Mutating a nanobody against a Deinococcus methyltransferase-family protein

The starting design is a 113-residue nanobody set against a mostly helical surface of its target, a Deinococcus protein containing a methylated-DNA-[protein]-cysteine S-methyltransferase DNA binding domain.

Target sequence: MKYTGTSMDEAFKKAVVQVVLGIPYGQTMSYGGVALEAGYPGYARHVGNLLAGLSEDDAFEVPWHRVINRSRGISTYRRGIGDLQRKLLVAEGVTFKGEKIAKEHFLG

Starting nanobody: QVQLVESGGGLVQPGRSLRLSCAASGYISNIDAIAWYRQAPGKQRELVASIYPDDIALYADSVKGRFTISRDNGKNTVYLQMNSLKPEDTAVYYCNVRRSGYWGQGTQVTVSS

This is the structural model for those sequences.
């Protein structure tokens, strides 16, 4: 079924949020991996835009910091919150090798 | 599963300080995030401050520089130090563990001349 308008946006948001909520403490997933698990393969950019637009309340509840790029790097430096994301991941025991999250903390 | 009790509210004049406490009945895990919210009459509940593992703290713009969230793991307690209080800070304040679904009764803060 092809969705248009607000119905598609709400279904996409619900599916993405469910996937992100399921990422365990101390683990990460790529934007593309989240999109795939949500049933929207190829929508990595849309996942990024959705997470960037979360309200403050949703951003407290949804662990957006566990979503990283497919090269295991932080993409939020362009929005000035890359250091925050790194700190939140390190606080969960995630290790970095240079700018990359270590492979044992990456689900795909 | 963790029960939270808020305390420390009261009636104060503008410019004064209060410290709110959020006492937990069980161990507050260092993997949990805890937040203070507030709700004024006729308004929706809003996030005020949050504290994450390693004591990483975030604040709403309206309280930055005036409020400080902290925790004492030895006492299973999270605090909200509120300085330079303004009438617009008047609300019932609640603490909540991320995704817990449990809300206490809150503590009333009233800032009035």
């Amino acid at each position: 079924m092809k969705y248009t308008g607000t119905s598609m946006d709400e279904a996409f948001k619900k599916a993405v949020v469910q996937v992100v909520l399921g990422i365990p403490y101390g683990q990460t997933m790529s934007y593309g991996g989240v999109a795939l698990e949500a049933g929207y393969p190829g929508y990595a950019r849309h996942v990024g835009n959705l997470l960037a637009g979360l309200s403050e309340d949703d951003a407290f509840e949804v662990p957006w910091h566990r979503v990283i790029n497919r090269s295991r790097g932080i993409s939020t430096y362009r929005r000035g919150i890359g250091d925050l994301q790194r700190k939140l991941l390190v606080a969960e025991g995630v290790t970095f090798k240079g700018e990359k999250i270590a492979k044992e903390h990456f689900l795909g | 599963q963790v029960q939270l009790v808020e305390s420390g509210g009261g009636l104060v004049q503008p410019g004064r300080s209060l410290r709110l406490s959020c006492a937990a009945s069980g161990y507050i895990s260092n993997i949990d995030a805890i937040a203070w919210y507030r709700q004024a009459p006729g308004k929706q509940r809003e996030l005020v401050a949050s504290i994450y593992p390693d004591d990483i703290a975030l604040y709403a713009d309206s309280v930055k520089g005036r409020f400080t969230i902290s925790r004492d793991n030895g006492k299973n307690t999270v605090y909200l130090q509120m300085n330079s209080l303004k009438p617009e800070d008047t609300a019932v304040y609640y603490c909540n563990v991320r995704r817990s679904g449990y809300w206490g009764q809150g503590t009333q803060v009233t800032v009035s001349s």

The target's Phe60 lies at the center, surrounded by the binder's Ala33, Ala35, Ser50, Tyr52 and Arg98, drawn from all three CDR loops. CDR2 also rests on the target helix carrying Leu84, Lys87, Leu88 and Ala91. CDR1 reaches the target's Tyr25, CDR3 its Leu21 and Glu61, and the framework its Glu56 and Asp57.

Numbering runs sequentially along each chain, not by an antibody scheme. Each trial mutates the best design so far, called the reference. All structures here are predicted, and every binding outcome is computed from them, not measured.

Trial 1. Y52W enlarges a CDR2 tyrosine that touches the target's Phe60 and Leu88. The variant is expected to be a weaker binder. Tryptophan keeps both partners, and the binder's Arg98 gains a hydrogen bond to the Phe60 backbone, so the contacts do not explain the decline.

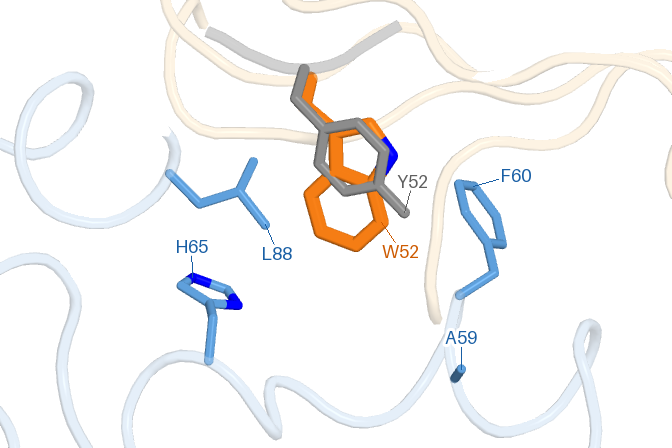
Y52W, with the old side chain gray, the new one orange, and target residues including Phe60 and Leu88 blue. Here and below, any dashes link polar atoms that lie close in one sampled model; the text counts only contacts that most of the models share.

Trial 2. A33R+Y52W pairs that tryptophan with arginine in place of a CDR1 alanine lying against the target's Phe60. A much weaker binder is expected, and no reliable pose emerges. Enlarging two neighbors of Phe60 may crowd this version of the interface.

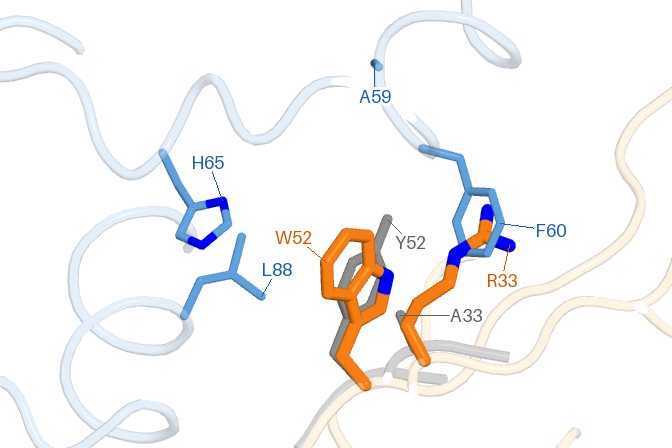
A33R+Y52W laid onto the reference pose, near target Phe60, His65 and Leu88.

Trial 3. I34E+A35R+D54A charges two CDR1 positions and trims a CDR2 aspartate touching the target's Ala91. Ile34 only grazes the target's Phe60, while Ala35 sits against it. This design is expected to bind far more weakly, and its placement is uncertain. Arginine may be too large for position 35, though the mutations cannot be judged separately.

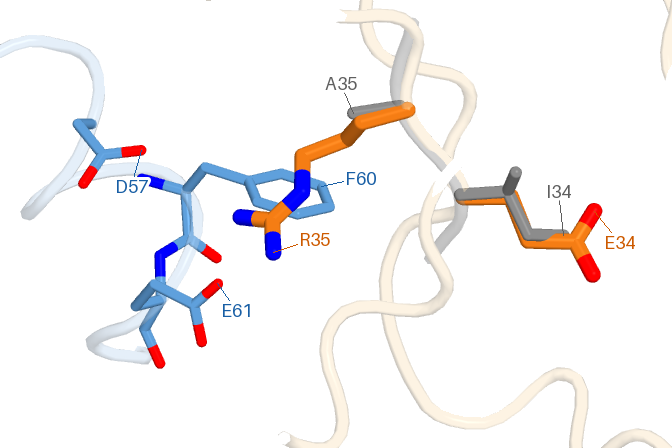
I34E+A35R overlaid on the reference pose, beside target Asp57, Phe60 and Glu61.

Trial 4. P53F replaces a CDR2 proline that just brushes the target's Tyr25 and Ala91. The prediction is a weaker binder. Phenylalanine reaches the target's Lys87, Leu88 and Ala91, and the binder's Asp55 forms a salt bridge with Lys87. However, binder Ile31, Asp54 and Ile56 lose target Tyr25, Ala91 and Leu88, respectively, suggesting that fitting the ring costs more than it returns.

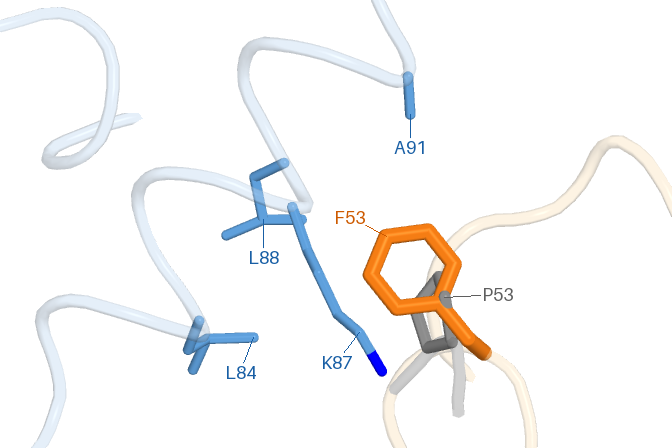
P53F by target Lys87, Leu88 and Ala91, with the old binder laid onto the new pose.

Trial 5. A33R+R98P replaces the alanine beside the target's Phe60 and a CDR3 arginine that touches target Phe60 and Glu61, close to the target's positive Arg66. Expected to be a stronger binder, it becomes the reference. Arg33 hydrogen-bonds to the backbone of Phe60 and Glu61, although it too lies near Arg66, while Pro98 preserves the packing. The binder's Asp32 gains a salt bridge to Arg66 and takes over from Ile31 against target Tyr25. Removing one arginine may make room for the other.

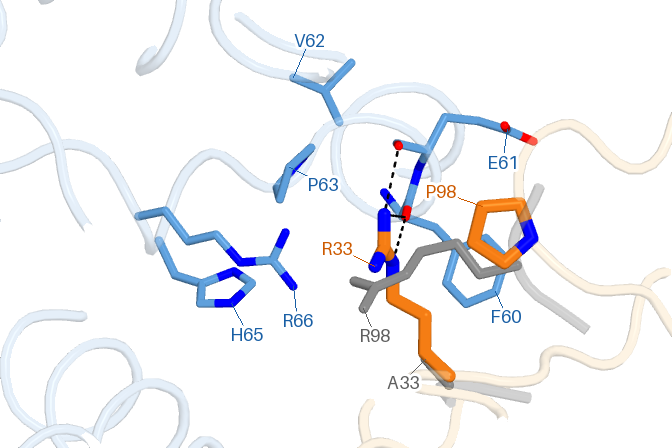
A33R+R98P with target Phe60, Glu61 and Arg66.

Trial 6. R99A shortens a CDR3 arginine that leans on the target's Leu21 and makes a backbone hydrogen bond to its Glu61. Expected binding falls sharply, with no dependable pose. Alanine can offer the same backbone bond, so the missing reach or charge is the likelier cause.

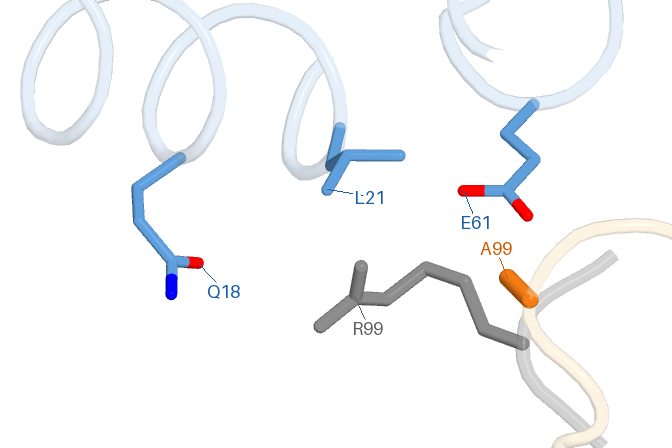
R99A near target Gln18, Leu21 and Glu61.

Trial 7. Y52I puts a branched side chain where tyrosine now touches the target's Leu88. This should be a much weaker binder, according to a prediction that cannot place it reliably. The site may need a flat aromatic ring as well as hydrophobicity.

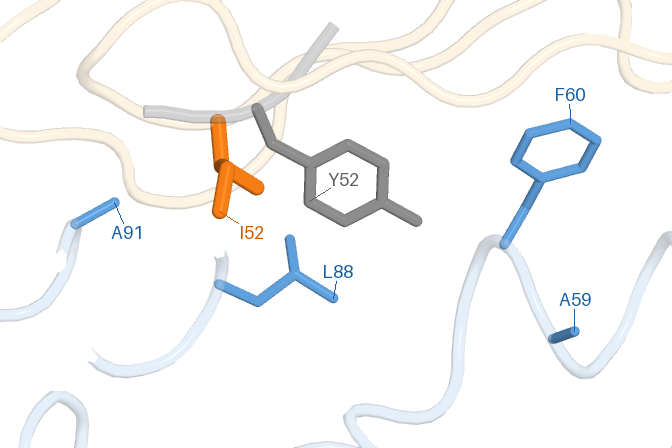
Y52I beside target Phe60, Leu88 and Ala91.

Trial 8. R33I+P53A+D54V changes the arginine bonded to the target backbone and two CDR2 residues touching target Ala91. The result is expected to be far weaker and has no clear pose. Isoleucine cannot make arginine's side-chain hydrogen bonds, a plausible cost, but the CDR2 mutations may contribute.

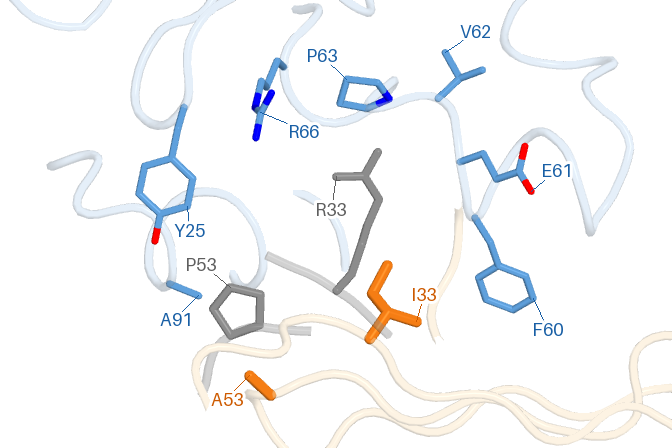
R33I+P53A with target Phe60, Glu61 and Ala91.

Trial 9. D32E lengthens the CDR1 acid that touches the target's Tyr25 and pairs with its Arg66. A stronger binder is expected, and the mutation is kept. Glutamate retains both interactions, despite approaching the target's negative Glu92. Its extra carbon may allow a more relaxed salt bridge.

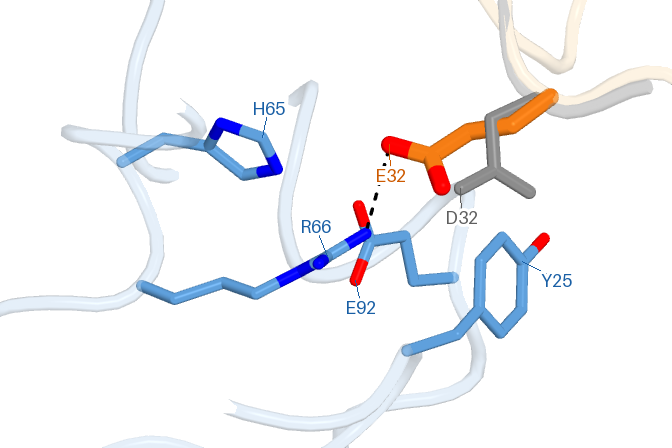
D32E among target Tyr25, Arg66 and Glu92.

Trial 10. Y52W is applied to the updated reference, whose tyrosine rests against the target's Leu88. It is expected to be a much weaker binder, without a trustworthy pose. As in trial 1, the larger ring may fit poorly when the rest of CDR2 is unchanged.

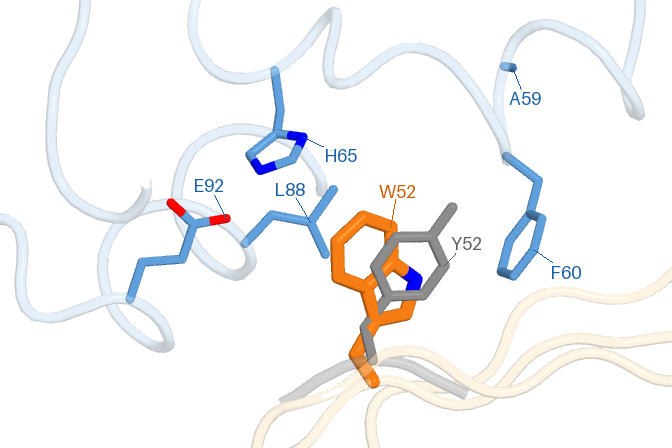
Y52W superimposed on the reference pose, near target Phe60, His65 and Leu88.

Trial 11. L58I moves the branch point of a CDR2 side chain touching the target's Leu84. Expected binding is about the same, and the reference stands. Isoleucine also meets Leu84, which suggests that either hydrophobic shape serves.

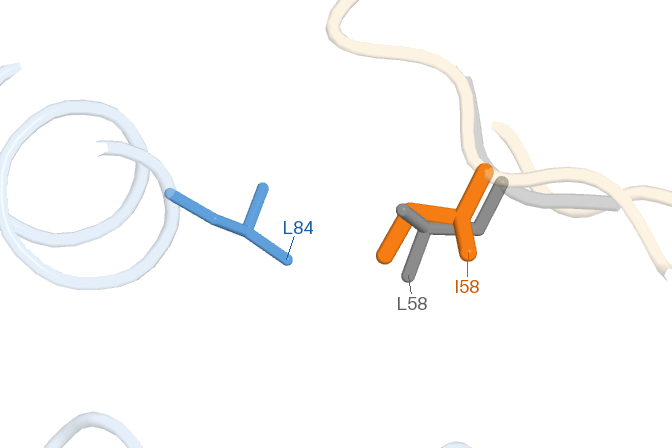
L58I against target Leu84.

Trial 12. Y52W+D54G+L58I alters the CDR2 residues touching the target's Leu88, Ala91 and Leu84, respectively. The combination is expected to be a stronger binder and becomes the reference. Trp52 spans target Phe60, His65 and Leu88, Gly54 only skims Ala91, and Ile58 keeps Leu84. In the binder's framework, Tyr37 loses Phe60 and Leu47 loses a backbone hydrogen bond to target Asp57. Since Y52W alone hurts and L58I alone is neutral, flexible glycine may help the loop accommodate tryptophan, though D54G is not tested alone.

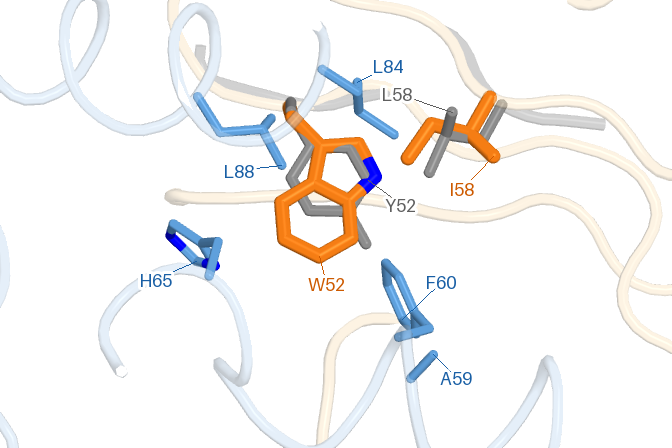
Y52W+L58I with target Phe60, His65, Leu84 and Leu88.

Trial 13. R33L+S50L+I56K replaces the backbone-bonding arginine, a serine against the target's Phe60, and an isoleucine on its Lys87 and Leu88. Far weaker binding is expected, and the pose is unresolved. Lost hydrogen bonds, crowding at Phe60 and repulsion from Lys87 are all possible causes.

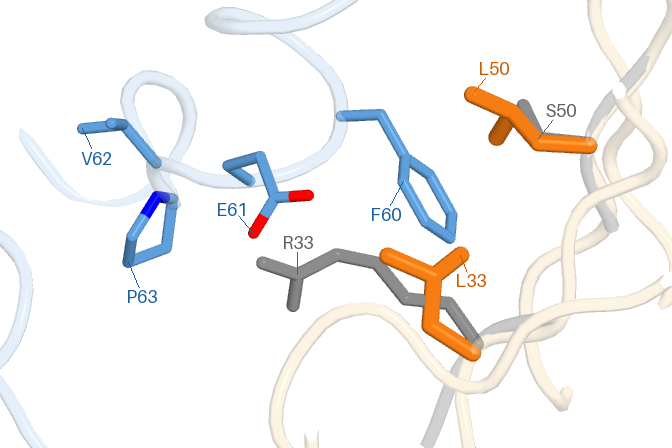
R33L+S50L laid onto the reference pose, by target Phe60 and Glu61.

Trial 14. R33P+I56L+P98K changes two residues that engage the target's Phe60 and Glu61, plus the isoleucine on its Lys87 and Leu88. The expectation is a much weaker binder, with no convincing placement. Proline cannot supply Arg33's hydrogen bonds, and lysine may bring unfavorable charge near target Arg66.

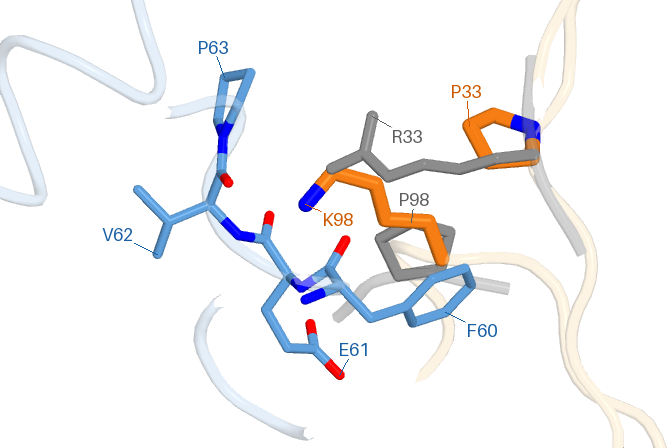
R33P+P98K overlaid on the reference pose, near target Phe60 and Glu61.

Trial 15. P98I replaces only the CDR3 proline against the target's Phe60 and Glu61. The variant is expected to be a far weaker binder. Isoleucine keeps both contacts, while the binder's Pro53 loses target Ala91. That hardly explains so large a drop, and proline's real role may be shaping CDR3.

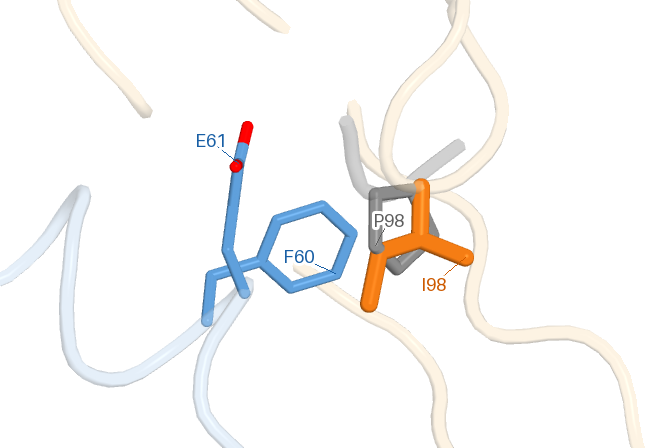
P98I beside target Phe60 and Glu61.

Trial 16. W52Y+P53S+P98L swaps the tryptophan spanning the target's Phe60, His65 and Leu88, the proline on its Ala91, and the proline on its Phe60 and Glu61. Predicted binding is much weaker. Tyr52 keeps only Leu88, Ser53 hydrogen-bonds to target Tyr25, and Leu98 retains proline's partners. The binder's Arg33 and Arg99 both lose hydrogen bonds to Glu61, and Arg99 leaves target Leu21, hinting that the loops have shifted.

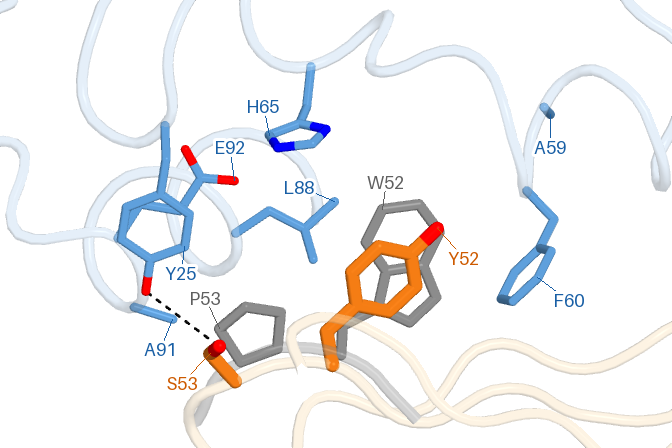
W52Y+P53S among target Tyr25, Phe60, Leu88 and Ala91.

Trial 17. I34R+G54A+R99G changes two residues that merely graze the target's Phe60 and Ala91, along with the arginine at its Leu21 and Glu61. A far weaker binder is expected, and no firm pose is found. Losing Arg99 could suffice, given trial 6, though the other mutations may add to the damage.

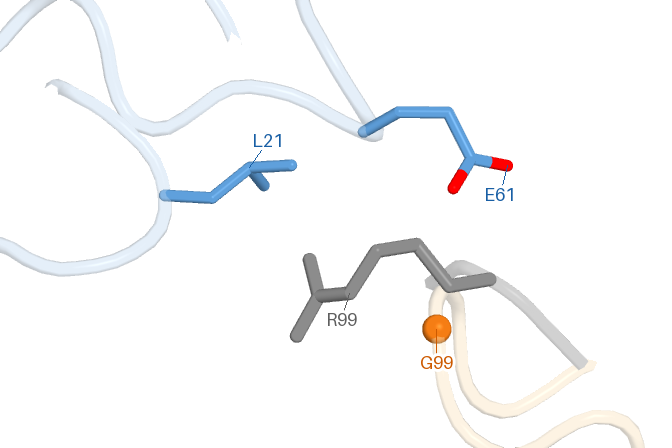
R99G laid onto the reference pose, near target Leu21 and Glu61.

The best design comes from trial 12. It carries D32E+A33R+Y52W+D54G+L58I+R98P, has a confidently predicted interface, and is expected to be a much stronger binder than the start.

Final nanobody: QVQLVESGGGLVQPGRSLRLSCAASGYISNIERIAWYRQAPGKQRELVASIWPGDIAIYADSVKGRFTISRDNGKNTVYLQMNSLKPEDTAVYYCNVPRSGYWGQGTQVTVSS

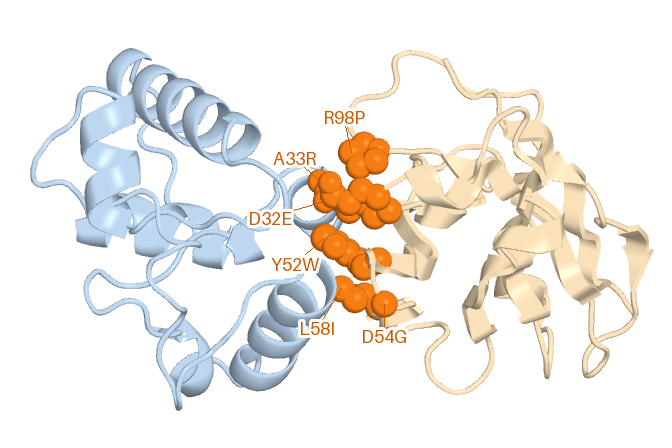
The final complex, with the target pale blue, the binder pale orange, and side chains that differ from the start as orange spheres.

The predictions favor a binder that surrounds the target's Phe60, with small residues at binder positions 35 and 50, arginine at 33 to bond with the target backbone, and proline at 98. Around this core, they favor glutamate at 32 for target Arg66 and arginine at 99 for target Leu21 and Glu61.

Along the target helix from Leu84 to Ala91, the favored binder has proline at 53, isoleucine at 56, and leucine or isoleucine at 58. Position 52 appears to need an aromatic ring, with tryptophan favored only alongside Gly54 and Ile58. The predictions argue against enlarging 52 or 53 alone, shortening Arg99 or replacing Pro98, and against the combinations that remove Arg33 or put bulk at 35 or 50.